# Side-chain requirements for a nanobody against Nonomuraea profilin

The target is a profilin from Nonomuraea, possibly a single domain of a larger protein. The site considered here is largely helical, drawing on both ends of the chain and mixing nonpolar side chains with acidic ones.

Target sequence: MDVLQHCVDYDVIGSGKFSSAAVIGLDGELLAASEGYAPSPQERHAIVDGFEDLSRVEAAGLKLCGQKFFFISFTGRSLYLKRGPDGAIVVKIKRSIIVAQYVAPIQAPEAGPILESIADELISAGY

The binder is a nanobody (VHH) of 123 residues.

Starting sequence: QVQLQESGGGLVQAGGSLRLSCAASERIFNTRRLGWFRQAPGREREFLAQISLSGNLRYYAESVKDRTTISRDNAKNTVYLEMNNLNADDTGIYFCAAVPLFGGPKPEEYDYWGQGTQVTVSS

Modelled complex:
Amino acid sequence: MDVLQHCVDYDVIGSGKFSSAAVIGLDGELLAASEGYAPSPQERHAIVDGFEDLSRVEAAGLKLCGQKFFFISFTGRSLYLKRGPDGAIVVKIKRSIIVAQYVAPIQAPEAGPILESIADELISAGY
Amino acid sequence: QVQLQESGGGLVQAGGSLRLSCAASERIFNTRRLGWFRQAPGREREFLAQISLSGNLRYYAESVKDRTTISRDNAKNTVYLEMNNLNADDTGIYFCAAVPLFGGPKPEEYDYWGQGTQVTVSS
Repeated sequence: MDVLQHCVDYDVIGSGKFSSAAVIGLDGELLAASEGYAPSPQERHAIVDGFEDLSRVEAAGLKLCGQKFFFISFTGRSLYLKRGPDGAIVVKIKRSIIVAQYVAPIQAPEAGPILESIADELISAGY
Repeated sequence: QVQLQESGGGLVQAGGSLRLSCAASERIFNTRRLGWFRQAPGREREFLAQISLSGNLRYYAESVKDRTTISRDNAKNTVYLEMNNLNADDTGIYFCAAVPLFGGPKPEEYDYWGQGTQVTVSS
């Protein structure tokens, strides 16, 4: 199992705080994904473009597997988004972008630190 | 040089608890995930628990997860294993081990091992 697929399955999903996750390349390539989760090529490119021009994400949010998530905040590397009681966190690191979704009753203050820690470990491993 | 050193083993009464410590070199502690295995006589090494570098992710073998806690103390470069409600099947040698980031529970993935500490559970 490659490192990114292991991270998605064992760390992100295995934390018990995320329902779906993927890692995409800065060119929009799907590098790893949890079972049944595959944002379309168009959706993946919108994520990459959003880090180049945040104003579109601020105005229109992002679509993930056909469902629209609205912009909440941006930390300089991480997009926090919501869809009703559910949410998504999108983290850009050196060579890739982590996308993870969570569902109620999980909330961003619980989910966020976990995903940010995973992102830091990926950076330490050279991703 | 010793890279990982376990302590805290010994004789424990059935129904009791153990608390093991693993002192790690600064380099291993800050670059690896740390975990615990045990080996009963005549059996293969069994994964017990793993803690991520940040401490935010903790993984446990299904057979022990309800009574086991792994934790880390960054000030002391030390990882702990606590296990409650011990029984005779918990007797064995307990090993601290280190694995590259995102390594899983298989012993073959671990590149550093302590010498082990004996835990014996009396009935």

All structures and binding effects described here are computed, not measured. Residues are numbered sequentially along each chain rather than by an antibody convention.

In the starting model, binder Arg33 in CDR1 forms salt bridges with target Asp11 and Glu121, while CDR2 and CDR3 engage these acids and the surrounding surface. Each candidate is made from the working design, the best so far, and compared with it.

## Glycine 55 to aspartate

Binder Gly55, in CDR2, has no stable contact with the target. With aspartate in its place, the predicted binding verdict is strongly favorable, and the candidate becomes the working design.

Asp55 makes no stable contact either, but its neighbors gain some. Binder Ser54 adds a hydrogen bond to target Glu121, and binder Asn56 bonds to the backbone of target Pro113 and rests against Ile114. Replacing a flexible glycine may settle the loop in a useful conformation.

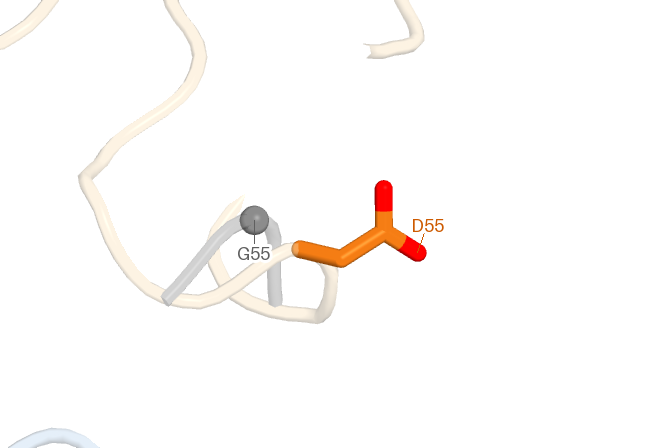
Glycine 55 to aspartate, with the old side chain gray and the new one orange; target residues, blue in other close-ups, are too distant to appear. The close-ups each come from a single predicted structure, whose polar contacts are dashed; the text goes by what most predictions agree on, which may be fewer bonds.

## Tyrosine 59 to threonine

Binder Tyr59, in CDR2, lies against target Tyr10 and Asp11 and hydrogen-bonds to the latter. As far as predicted binding goes, threonine here is detrimental, and tyrosine stays.

Thr59 holds no lasting contact, and binder Pro105 also parts from target Tyr10. Threonine keeps a hydroxyl but is probably too short to deliver it.

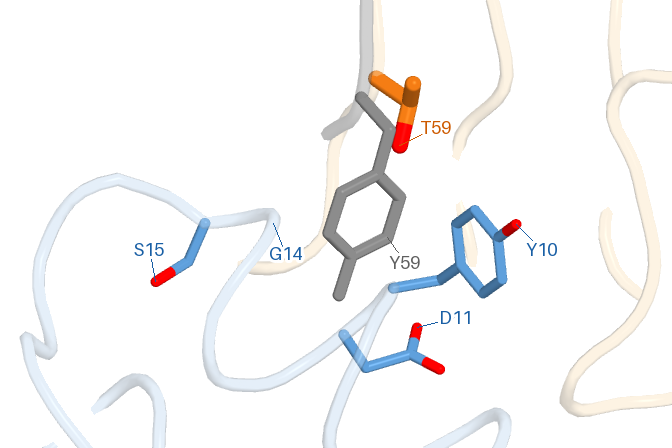
Tyrosine 59 to threonine, beside target Tyr10, Asp11, Gly14 and Ser15.

## Arginine 58 to lysine

Binder Arg58, in CDR2, makes no persistent contact with the target. When it becomes lysine, modelled binding deteriorates relative to the working design, and the edit is dropped.

Lys58 likewise stays clear. Binder Ser54 trades its hydrogen bonds to target Glu121 for one to Ser117, and binder Asn56 loses its bond to target Pro113, suggesting an indirect effect on loop shape.

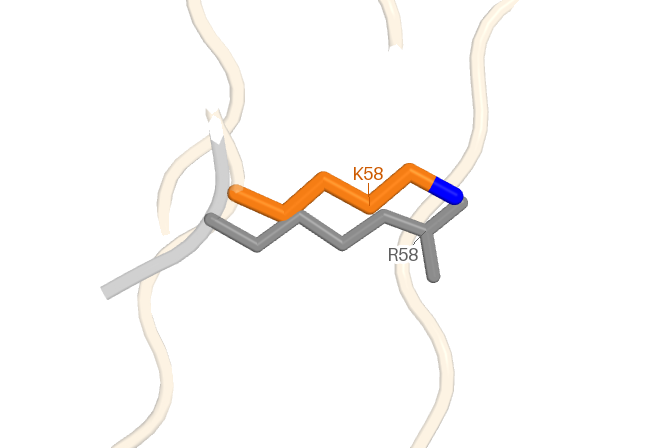
Arginine 58 to lysine, with no target residue near enough to draw.

## Phenylalanine 102 to tyrosine

Binder Phe102, in CDR3, contacts target Val3, Cys7, Asp11, Glu121 and Leu122, and its backbone hydrogen-bonds to His6. After the edit to tyrosine, binding is expected to be greatly reduced, so the working design stands.

Of those partners, Tyr102 retains only Val3. The added hydroxyl probably makes the side chain too long or too polar for this largely nonpolar patch.

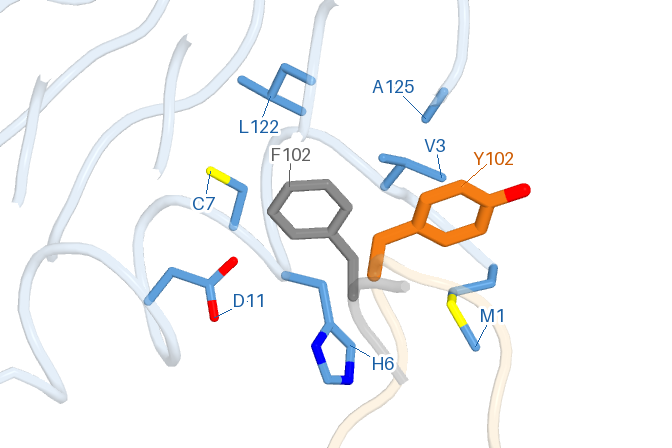
Phenylalanine 102 to tyrosine, among target residues including Val3, His6, Cys7 and Leu122.

## Phenylalanine 102 to leucine

The same binder phenylalanine, spanning target Val3 and Leu122, now becomes leucine. The predicted affinity of this variant comes out ahead of the working design, and the edit is carried forward.

Leu102 keeps target Val3, Glu121 and Leu122, exchanges Cys7 and Asp11 for Ala125 and Tyr127, and moves its backbone hydrogen bond to Glu121. Binder Leu101 gains packing against target Glu121 and Ser124. A smaller aliphatic side chain seems to fit better against the end of the target's C-terminal helix.

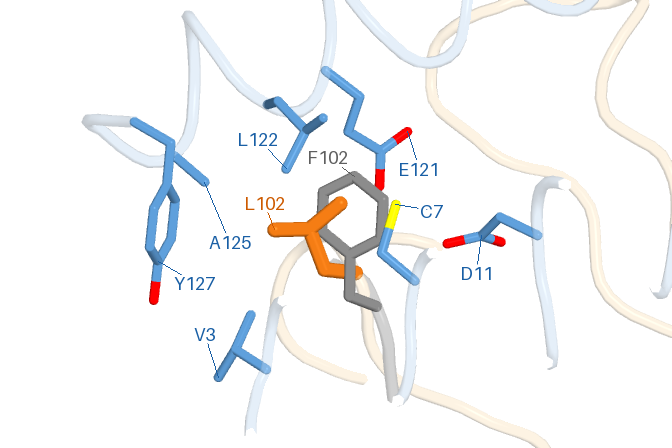
Phenylalanine 102 to leucine, among target residues including Val3, Glu121, Leu122, Ala125 and Tyr127.

## Leucine 57 to isoleucine

Binder Leu57, in CDR2, sits against target Ile114, Ser117 and Ile118. For its isomer isoleucine, the computed binding verdict is strongly unfavorable, and leucine is retained.

Ile57 keeps Ser117 and Ile118 but loses Ile114, while binder Asn56 loses its bond to target Pro113. Branching nearer the backbone probably spoils the fit, despite similar hydrophobicity.

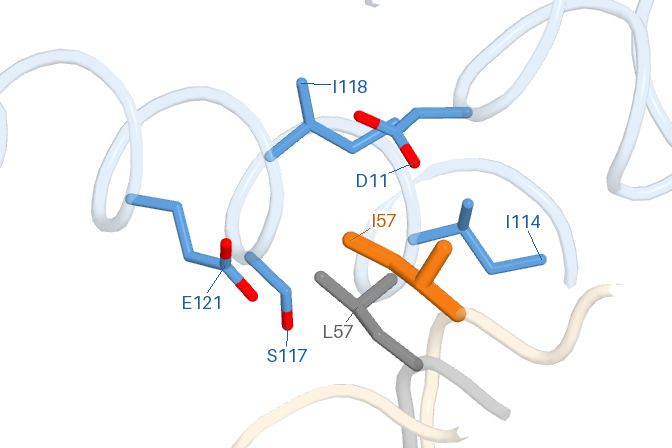
Leucine 57 to isoleucine, near target residues including Ile114, Ser117 and Ile118.

## Asparagine 56 to tyrosine

Binder Asn56, in CDR2, hydrogen-bonds to target Ser117 and the Pro113 backbone, and touches Ile114. For predicted binding, the edit to tyrosine is about neutral, and it is not adopted.

Tyr56 gives up both hydrogen bonds and lies against Pro113 and Ile114. Packing by its broad ring may roughly repay the lost polar interactions.

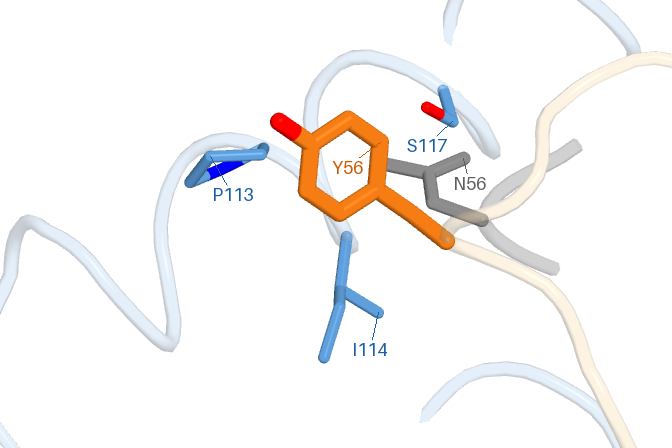
Asparagine 56 to tyrosine, beside target Pro113, Ile114 and Ser117.

## Serine 54 to arginine

In the working design, binder Ser54 in CDR2 only grazes target Ser117. With arginine here, modelled binding deteriorates sharply, and serine stays.

Arg54 merely brushes target Asp120, forming no salt bridge, and binder Asn56 loses contact with target Ile114. The bulkier side chain may displace the loop while offering little in return.

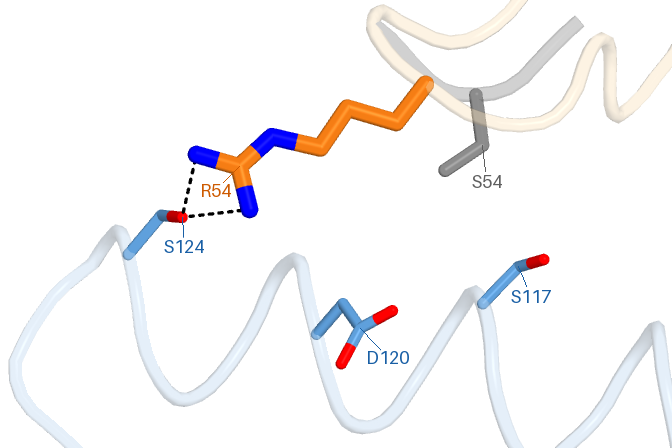
Serine 54 to arginine, near target Ser117, Asp120 and Ser124.

## Serine 54 to leucine

Binder Ser54, with its marginal contact to target Ser117, next becomes leucine. Binding after this edit is predicted to be much reduced, and the candidate is set aside.

Leu54 presses against target Asp120, but binder Asn56 and Leu57 both lose target Ile114, and the bond to Pro113 disappears. Since charged and nonpolar replacements both fare badly, size is the likelier problem.

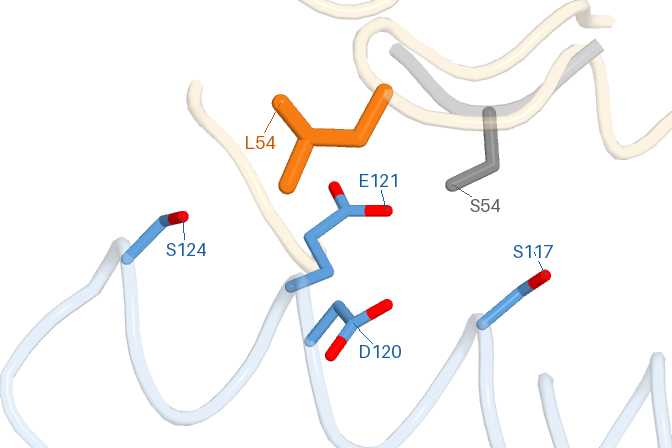
Serine 54 to leucine, near target Ser117, Asp120, Glu121 and Ser124.

## Tyrosine 59 to isoleucine

Binder Tyr59 now contacts target Tyr10, Asp11 and Ser15, hydrogen-bonding to both the side chain and backbone of Asp11. The computed affinity of the isoleucine variant comes out behind the working design, which is kept.

Ile59 touches only Tyr10. Nonpolar bulk alone apparently cannot replace a ring that carries a hydroxyl to Asp11.

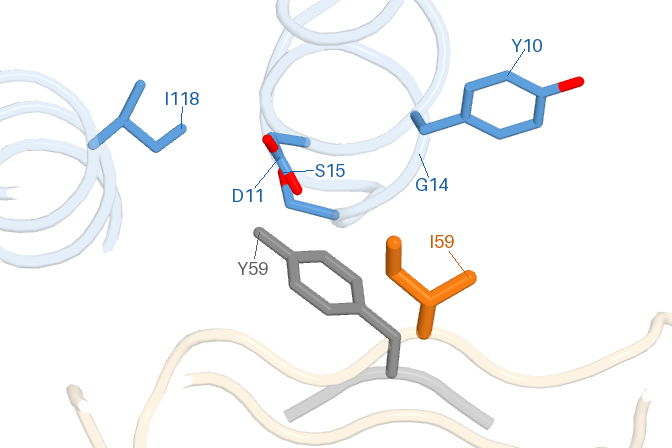
Tyrosine 59 to isoleucine, near target residues including Tyr10, Asp11 and Ser15.

## Leucine 101 to threonine

Binder Leu101, in CDR3, rests on target Glu121 and Ser124. Looking at the edit to threonine, the predicted binding verdict is strongly unfavorable, so leucine remains.

Thr101 only skims target Glu121, Ser124 and Ala125, and binder Leu102 loses target Tyr127. Leucine's longer nonpolar side chain probably covers the helix surface and helps seat its neighbor.

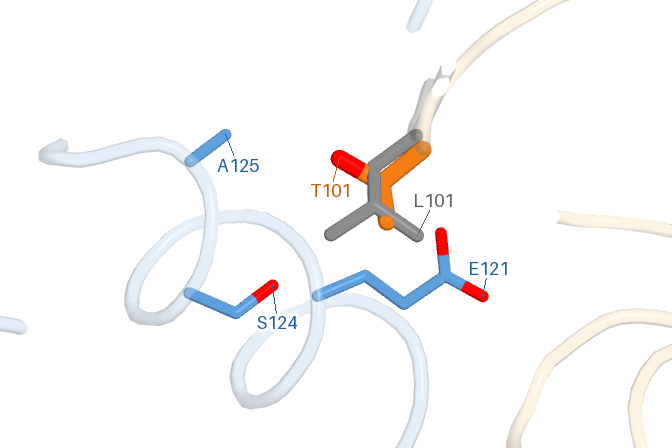
Leucine 101 to threonine, beside target Glu121, Ser124 and Ala125.

## Tyrosine 59 to glutamate

Glutamate replaces binder Tyr59, which bonds to target Asp11 and lies against Tyr10 and Ser15. As far as modelled binding goes, this edit is highly detrimental, and it is discarded.

The variant cannot be placed reliably on the target, so its contacts are unknown. Repulsion from Asp11, added to the loss of the ring, is a plausible cause.

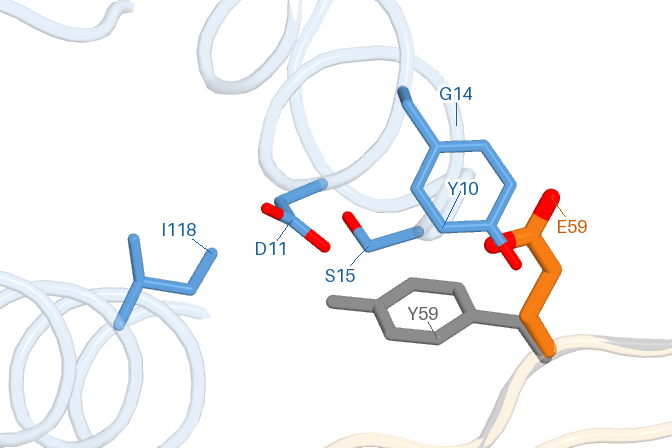
Tyrosine 59 to glutamate, laid onto the working design's pose, near target residues including Tyr10, Asp11 and Ser15.

## Arginine 33 to serine

Binder Arg33, in CDR1, forms salt bridges with target Asp11 and Glu121. With serine in its place, predicted binding falls far below that of the working design, and arginine is kept.

No dependable bound arrangement emerges. A short, neutral side chain presumably leaves both acids without the positive partner that links them.

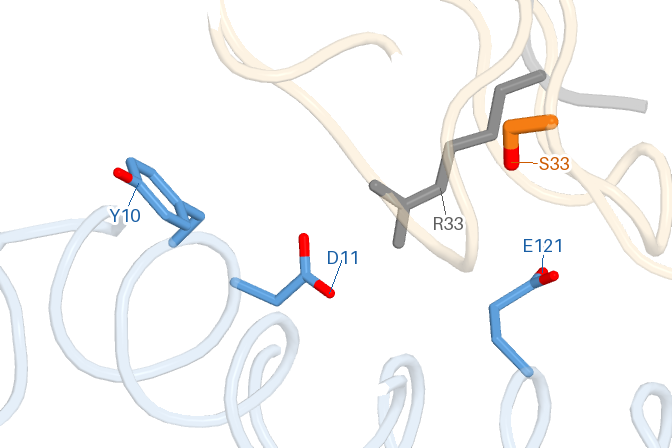
Arginine 33 to serine, with target Tyr10, Asp11 and Glu121.

## Asparagine 56 to isoleucine

Binder Asn56, which bonds to target Pro113 and Ser117 and touches Ile114, becomes isoleucine. Binding after the edit is expected to be reduced, and asparagine stays.

Like tyrosine, Ile56 meets Pro113 and Ile114 without hydrogen bonds. These contacts do not explain the different outcomes, although a smaller, branched side chain may compensate less well than a ring.

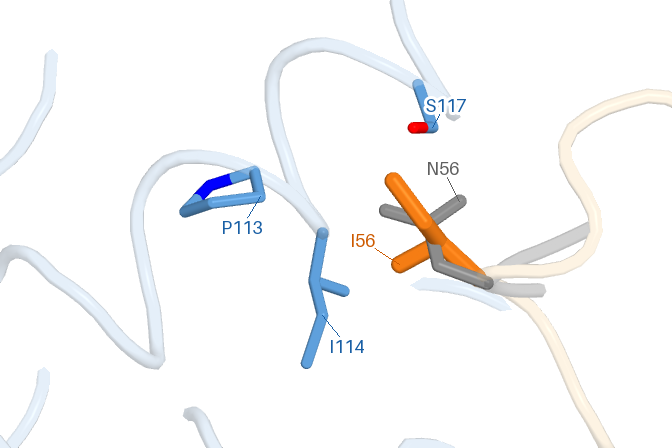
Asparagine 56 to isoleucine, beside target Pro113, Ile114 and Ser117.

## Glycine 104 to tyrosine

Binder Gly104, in CDR3, makes only glancing contact with target His6 and Tyr10. Set against the working design, the tyrosine variant comes out far behind in predicted affinity and is not retained.

Tyr104 reaches target Met1 and His6, but CDR2 loses its hold on target Pro113 and Ile114. Added bulk at one edge may tilt the binder away from the other, or the loop may need glycine's flexibility.

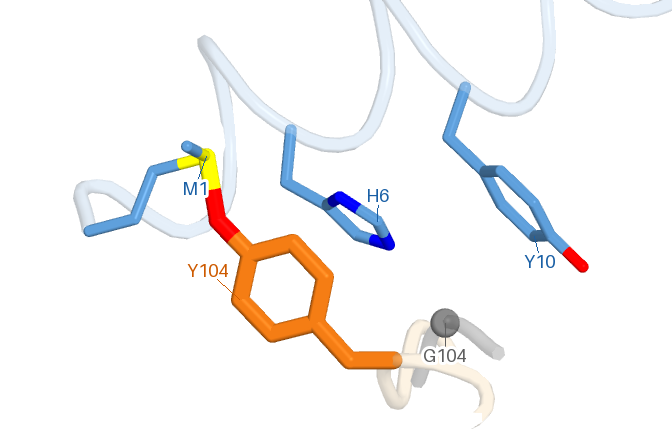
Glycine 104 to tyrosine, near target Met1, His6 and Tyr10.

## The resulting design

The best design combines glycine 55 to aspartate with phenylalanine 102 to leucine. It is predicted to bind far better than the starting nanobody, and its interface is modelled with confidence.

Final sequence: QVQLQESGGGLVQAGGSLRLSCAASERIFNTRRLGWFRQAPGREREFLAQISLSDNLRYYAESVKDRTTISRDNAKNTVYLEMNNLNADDTGIYFCAAVPLLGGPKPEEYDYWGQGTQVTVSS

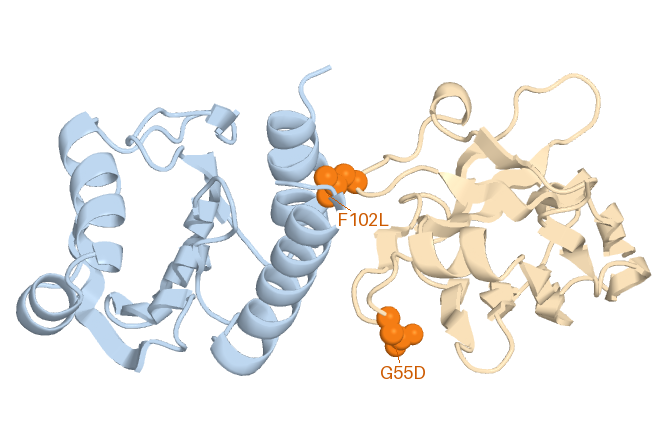
The final complex, with the target pale blue, the binder pale orange, and binder Asp55 and Leu102 as orange spheres.

## What the target asks of a binder

The predictions favor a polar center flanked by closely fitted nonpolar side chains. At the center, binder position 33 calls for arginine to pair with target Asp11 and Glu121, and position 59 for tyrosine to pack against target Tyr10 and bond to Asp11. Leucines at binder positions 57, 101 and 102 cover the target's C-terminal stretch from Ile114 to Tyr127. Binder position 56 accepts hydrogen-bonding asparagine or aromatic tyrosine, and aspartate is preferred to glycine at 55, apparently through its effect on the loop.

On the binder, the predictions disfavor bulk at 54 and 104, beta-branched replacements at 56, 57, 59 and 101, an acid at 59, and tyrosine at 102. Even lysine for arginine at 58, which has no stable target contact, carries a predicted cost, so chemical similarity alone does not make an edit safe.